Biochemist: The target is a vertebrate fibroblast growth factor, one of a family of signalling proteins. The site includes an exposed strand, the loop before it and a stretch near the C-terminus.

Target: MDKTKTDLFPLVLYTLMPGILEITSVEIGVVAVKSIKSNYYLAMNKKGKVYGSKEFNSDCKLKERIEENGYNTYASLNWKHNGRQMFVALNGRGATKRGQKTRRKNTSAHFLPMVVMS

Starting 66-residue minibinder: MLTVQLLKDGYAMVILRKSSGTRRAFVIPDPDGRRAMEAANVVLERGMSEREADAYLSRKVEEYLQ

Structure prediction before any mutation:
Amino acid sequence: MDKTKTDLFPLVLYTLMPGILEITSVEIGVVAVKSIKSNYYLAMNKKGKVYGSKEFNSDCKLKERIEENGYNTYASLNWKHNGRQMFVALNGRGATKRGQKTRRKNTSAHFLPMVVMS
Amino acid sequence: MLTVQLLKDGYAMVILRKSSGTRRAFVIPDPDGRRAMEAANVVLERGMSEREADAYLSRKVEEYLQ
Repeated sequence: MDKTKTDLFPLVLYTLMPGILEITSVEIGVVAVKSIKSNYYLAMNKKGKVYGSKEFNSDCKLKERIEENGYNTYASLNWKHNGRQMFVALNGRGATKRGQKTRRKNTSAHFLPMVVMS
Repeated sequence: MLTVQLLKDGYAMVILRKSSGTRRAFVIPDPDGRRAMEAANVVLERGMSEREADAYLSRKVEEYLQ
């Protein structure tokens, strides 16, 4: 993990500093994901860079879908690359992937649910 | 409602869905999902309220992040 002096440090689900995330519905099928400790939102900008945002803005709106294989995906609501959705994904080191390099079918963008029924 | 979700690269999360519609995801190092499943089962076995579950899972996050 690269430490910088800014608080724009990317928020990712798999960082060396995992924690508590709050997921809030913004509109039907659209969520915002916020870290409880840092109070930063998971965000993706127009260029597909995943980062942490102190302010809630259009970059923080993510479409949440359950795919045919049961995995959840999260794509930028407002930003596309060449007409294609950009998904939140991680590389093999647990760091975020650029959204321009993502596809709905890439398993790096899939988050497998394991359900514990009450 | 609780769900457990395996993530890539050795993490898992327990998702607590509150009656308000808000979800809290408790993300921990957990290569095979055993820690997350065990924590979720404790919440269910003890019949924890939303407040109790949130507090318990928060402590588990801190414990596993030592």

Structural biologist: All structures and outcomes here are computed, with no experiment to confirm them. The binder starts with its third strand paired against target residues Gly19 to Ile23. Each design is compared with the baseline, the best so far.

Biochemist: What do the binder substitutions Leu6→Ile, Leu7→Val, Arg23→Val and Val61→Phe do?

Structural biologist: Leu6 makes a backbone hydrogen bond to target Leu112, Leu7 grazes target Phe111, and Val61 rests on target Gly19 and Ile20. Arg23 pairs with target Ile23 and forms a salt bridge to Glu64. The design is a poorer predicted binder, with no reliable placement. Losing the salt bridge may contribute.

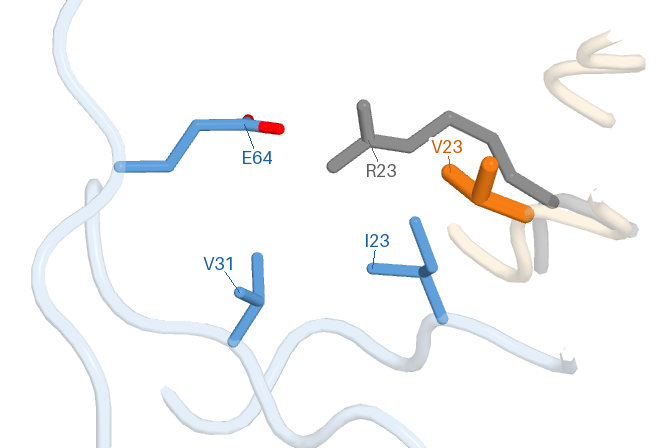
Arg23→Val near target Ile23, Val31 and Glu64, with the old side chain gray, the new one orange and target residues blue. Only one of the repeated predictions is pictured each time, with dashes for its possible hydrogen bonds; only those that persist from model to model count as bonds in the text.

Biochemist: And Ala25→Ile with Leu65→Arg?

Structural biologist: Ala25 pairs with target Leu21, and Leu65, in the second helix, touches target Pro18. This design outperforms in silico and becomes the baseline. The binder shifts, and Ile25 keeps the backbone bond while reaching target Ile23 and Leu112. Arg65 hydrogen-bonds to the target's Pro18 backbone, despite the like-charged Lys37 nearby. Either fuller hydrophobic packing or the new bond could be responsible.

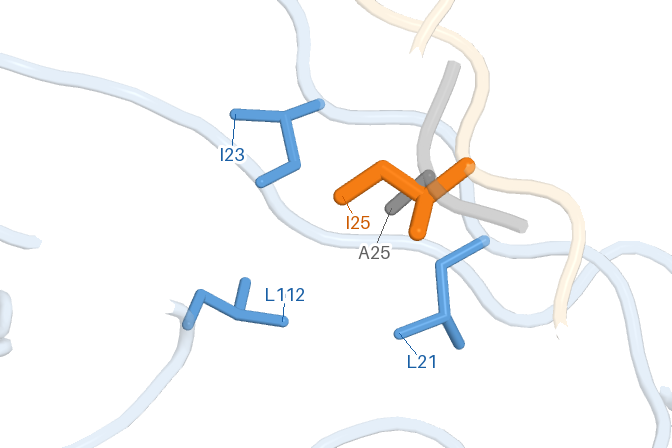
Ala25→Ile with target Leu21, Ile23 and Leu112.

Biochemist: What about Leu2→Arg, Lys8→Thr and Ile25→Thr?

Structural biologist: Leu2 skims target Met117, Lys8 has no lasting partner, and Ile25 lies against target Ile23 and Leu112. The design is predicted to bind far more weakly, and its position is uncertain. Threonine's hydroxyl may suit that hydrophobic patch poorly.

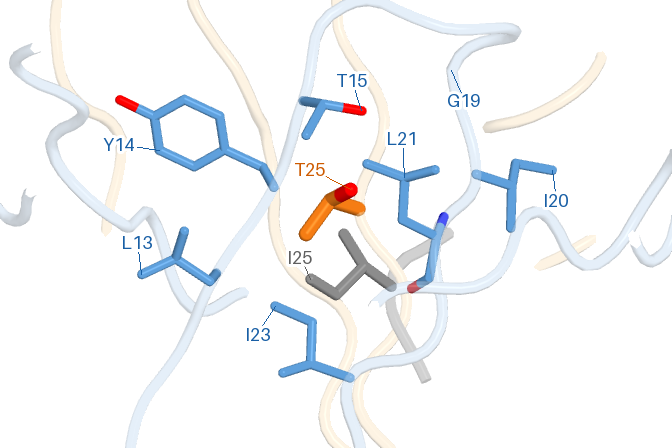
Ile25→Thr with target residues including Leu21 and Ile23.

Biochemist: How do Ile25→Phe and Val27→Tyr fare?

Structural biologist: Ile25 sits as before, while Val27 touches target Met17 and Pro18 and pairs with Gly19. Together they are predicted to weaken binding. The backbone bonds survive, but Phe25 trades target Leu112 for Leu21, and Tyr27 moves to target Tyr14. The rings may fit less well than compact branched side chains.

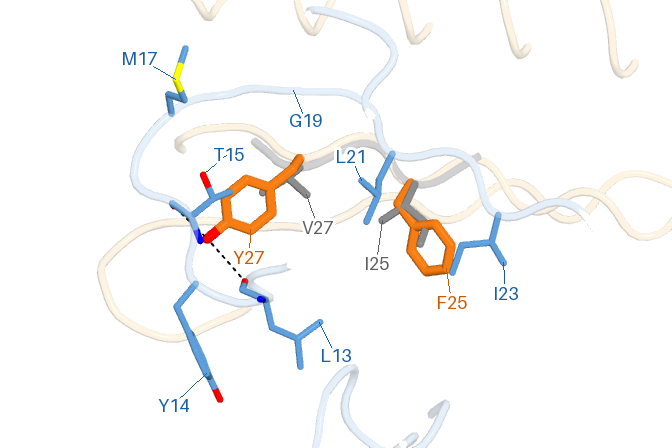
Val27→Tyr and Ile25→Phe with target Tyr14, Met17, Leu21 and Ile23.

Biochemist: And Lys8→His with Arg65→Asn?

Structural biologist: Lys8 has no stable contact, whereas Arg65 bonds to target Pro18. The design underperforms in silico. Neither new residue engages the target steadily, and asparagine is probably too short to replace arginine.

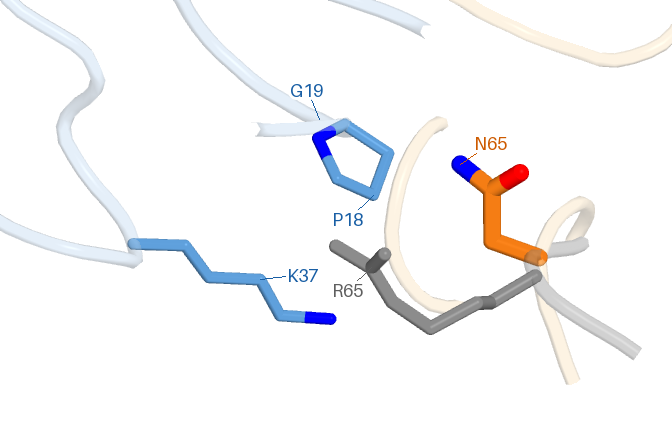
Arg65→Asn with target Pro18, Gly19 and Lys37.

Biochemist: What comes of Lys8→Glu and Gly21→Ser?

Structural biologist: Lys8 is still free, and Gly21, in a binder loop, brushes target Ile23. Predicted binding is essentially unchanged, so the baseline stays. Ser21 adds a backbone bond to target Ser25 and Glu8 grazes target Leu112, with no evident net benefit.

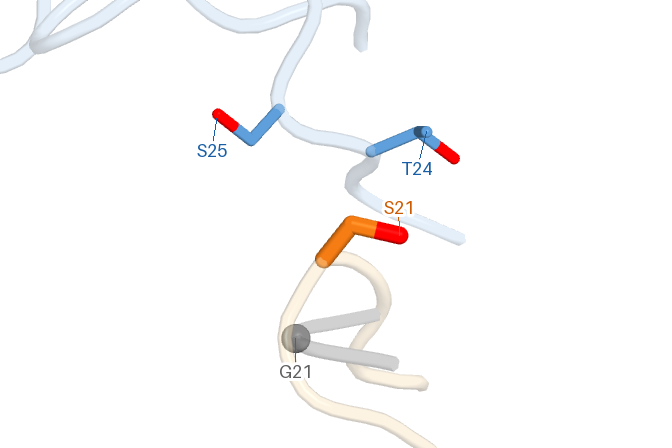
Gly21→Ser with target Thr24 and Ser25.

Biochemist: What about Tyr11→Asn and Phe26→Gly?

Structural biologist: Tyr11, on the second strand, covers target Leu16 to Pro18 and bonds to the Met17 backbone. Phe26 lies on target Ile20. This is a much poorer predicted binder, lacking a dependable pose. Removing both rings probably costs packing, and glycine may loosen the pairing strand.

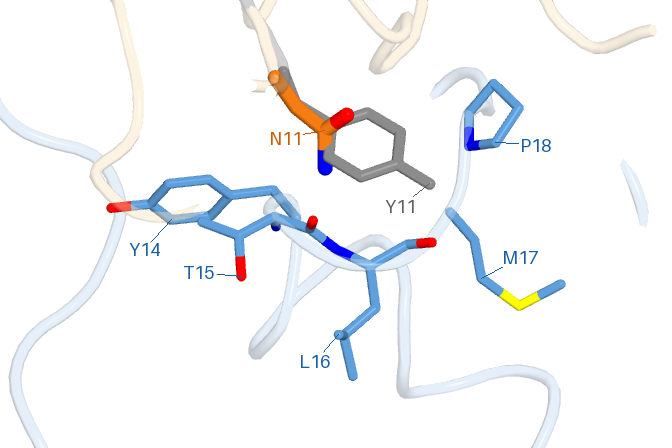
Tyr11→Asn, overlaid on the earlier design's pose, with target Tyr14 to Pro18.

Biochemist: And Tyr11→Phe, Arg24→His, Val27→Ile and Ala39→Met?

Structural biologist: Tyr11 and Val27 both touch target Met17 and Pro18. Arg24 meets target Ile36 and forms a salt bridge to Glu22, while Ala39 has no regular partner. The set is predicted to strengthen binding and is carried forward. His24 hydrogen-bonds to target Glu22, and Ile27 reaches target Leu21. Phe11 only skims target Pro18 here, and Met39 remains free. The tyrosine hydroxyl and that salt bridge appear dispensable, but no single substitution can take the credit.

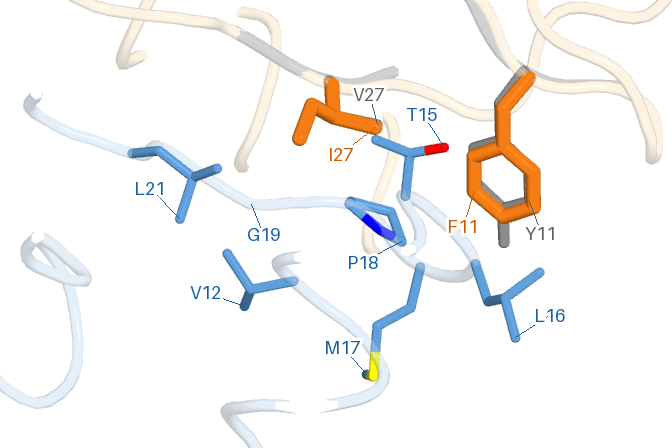
Val27→Ile and Tyr11→Phe with target Met17, Pro18, Gly19 and Leu21.

Biochemist: How about Leu2→Ile with Met13→Gln?

Structural biologist: Leu2 has no steady partner, and Met13 rests on target Pro113. The design underperforms badly in silico. Gln13 bonds to that proline's backbone, while binder Ile25 trades target Leu112 for Met114. The bond may not repay the lost hydrophobic contact.

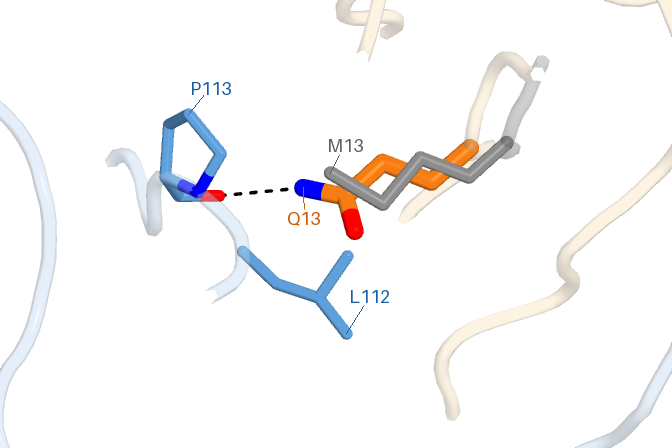
Met13→Gln with target Leu112 and Pro113.

Biochemist: And Met13→Gln with Asn41→Asp?

Structural biologist: Met13 again starts on target Pro113, and Asn41, in the first helix, has no consistent contact. This design is predicted to bind more weakly. Gln13 only grazes target Leu112 and Pro113, and Asp41 is free. Both glutamine designs lose ground, suggesting that a nonpolar residue belongs here.

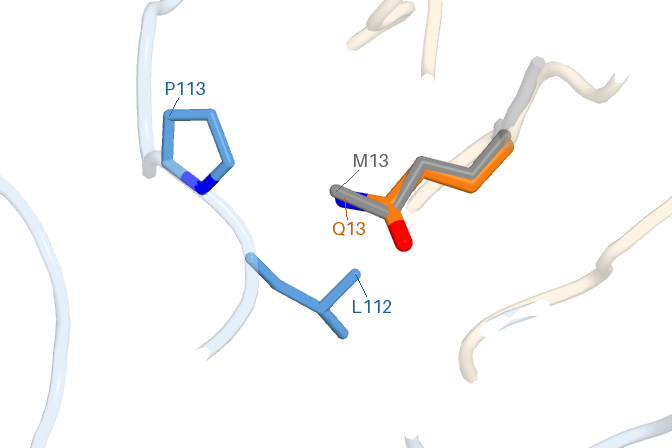
Met13→Gln beside target Leu112 and Pro113.

Biochemist: What do Thr22→Phe and Ile25→Leu do?

Structural biologist: Thr22 touches target Glu22 and Thr24, and Ile25 meets target Ile23 and Leu112. The pair is predicted to weaken binding sharply, and no trustworthy pose emerges. Both old residues are beta-branched, a shape that favors strands, so losing it may matter.

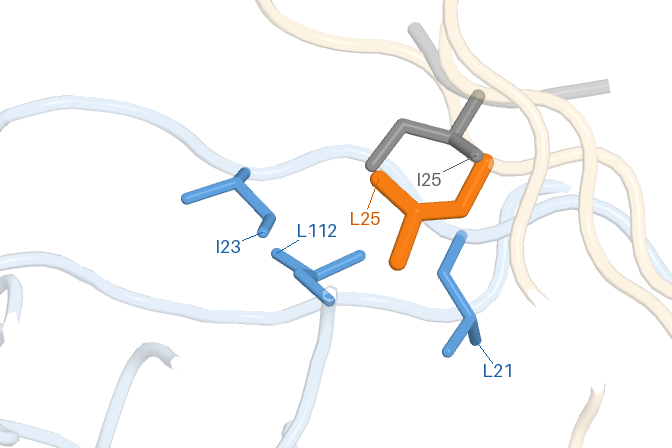
Ile25→Leu with target Leu21, Ile23 and Leu112.

Biochemist: And Leu7→Met with Met37→Gln?

Structural biologist: Leu7 lies on target Pro113, and Met37 by now has no lasting contact. The result is a better predicted binder and the new baseline. Met7 just brushes target Leu13 and Gln37 is free, so the contacts don't explain the gain.

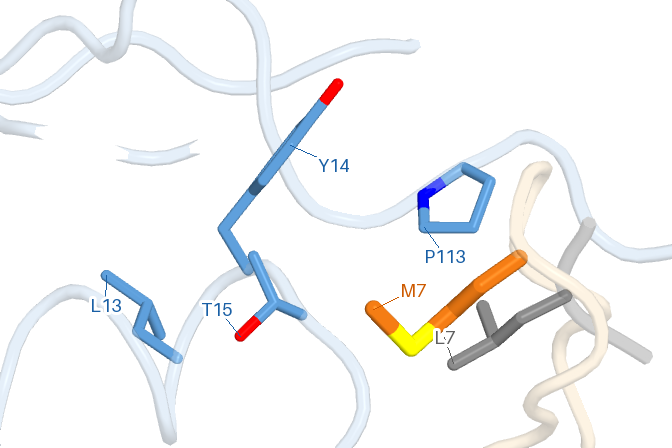
Leu7→Met with target Leu13, Tyr14, Thr15 and Pro113.

Biochemist: What about Ile15→Met, Thr22→Ile and Asn41→Asp?

Structural biologist: Of these, only Thr22 has a steady partner, target Glu22. This design is predicted to bind more tightly and is kept. Met15 reaches target Val115, Ile22 touches target Glu22 and Thr24, and Asp41 stays free. Added packing may help, and isoleucine preserves the beta branch.

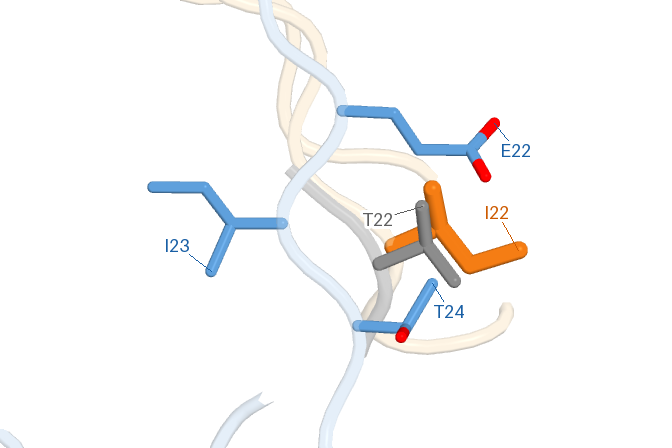
Thr22→Ile with target Glu22, Ile23 and Thr24.

Biochemist: How do Lys8→Arg and Phe26→Asp fare?

Structural biologist: Lys8 now touches target Tyr71, and Phe26 covers target Ile20. Predicted binding is far weaker, and the binder cannot be placed reliably. Putting a charge against isoleucine is the likelier cause, since Lys8→Arg is conservative.

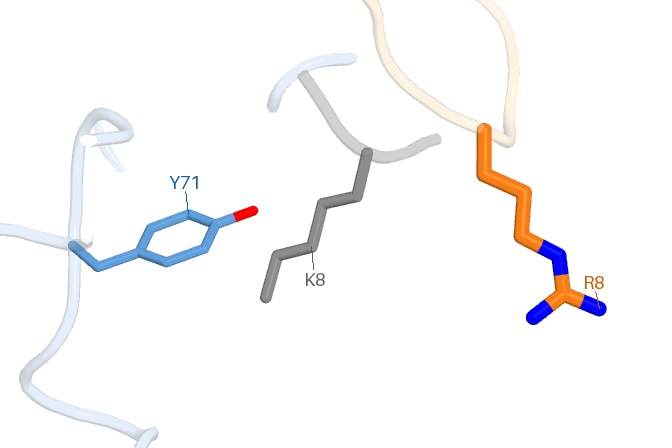
Lys8→Arg, overlaid on the earlier design's pose, with target Tyr71.

Biochemist: And Phe11→Val, Ile25→Ala and Arg65→Gln?

Structural biologist: Phe11 now spans target Thr15 to Pro18, Ile25 meets target Ile23 and Leu112, and Arg65 bonds to target Pro18. The design is a far poorer predicted binder. The pose shifts: Val11 loses the loop, Ala25 keeps only its backbone bond, and Gln65 touches the proline without bonding. Smaller side chains probably leave the interface underfilled.

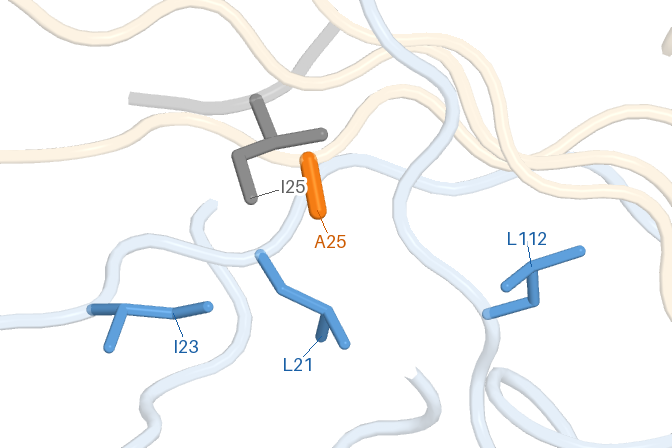
Ile25→Ala with target Leu21, Ile23 and Leu112.

Biochemist: What about Leu6→Ala with Gly21→Ser?

Structural biologist: Leu6 skims target Pro113, and Gly21 grazes target Ile23. The design outperforms in silico and becomes the baseline. Ala6 still skims the proline, Ser21 bonds to target Ser25 through the backbone, and binder His24 gains target Ile36. Extended pairing may help, though the same bond brought no gain alongside Lys8→Glu.

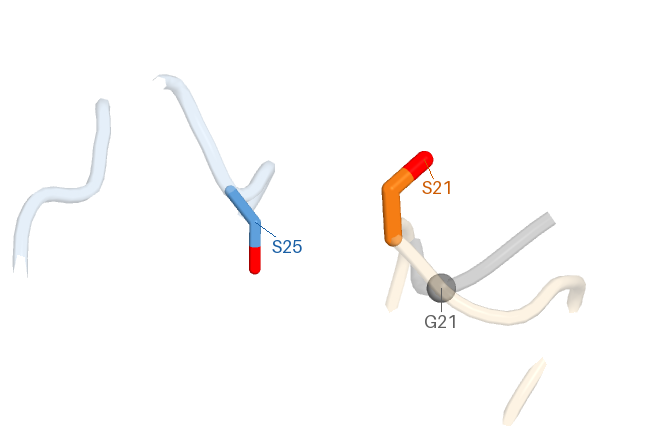
Gly21→Ser with target Ser25.

Biochemist: Which design is best overall?

Structural biologist: That last one, which has a confidently modelled interface and is predicted to bind far more tightly than the start.

Final binder: MLTVQAMKDGFAMVMLRKSSSIRHIFIIPDPDGRRAQEMADVVLERGMSEREADAYLSRKVEEYRQ

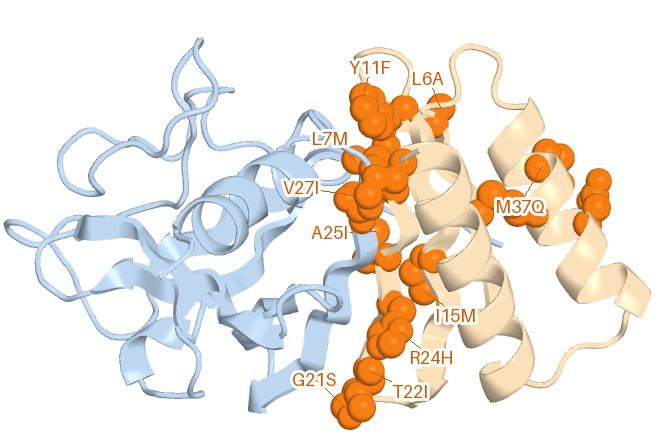
The final complex, with the target pale blue, the binder pale orange and side chains differing from the start as orange spheres.

Biochemist: So what does this target want?

Structural biologist: The predictions favor a strand whose positions 21, 23, 25 and 27 pair with target Ser25, Ile23, Leu21 and Gly19. Along it, they favor beta-branched residues at 22, 25 and 27, especially isoleucine, with Arg23 facing target Glu64, a hydrogen-bond donor at 24 for target Glu22, and Phe26 over target Ile20. Around it, they favor a ring at 11 on the target's loop, methionine at 13 on target Pro113, and Arg65 reaching target Pro18.

They disfavor polar or tiny replacements on those hydrophobic patches, rings at 22, 25 and 27, leucine at 25 and shorter residues at 65. Because the substitutions always come in groups, each preference remains an inference.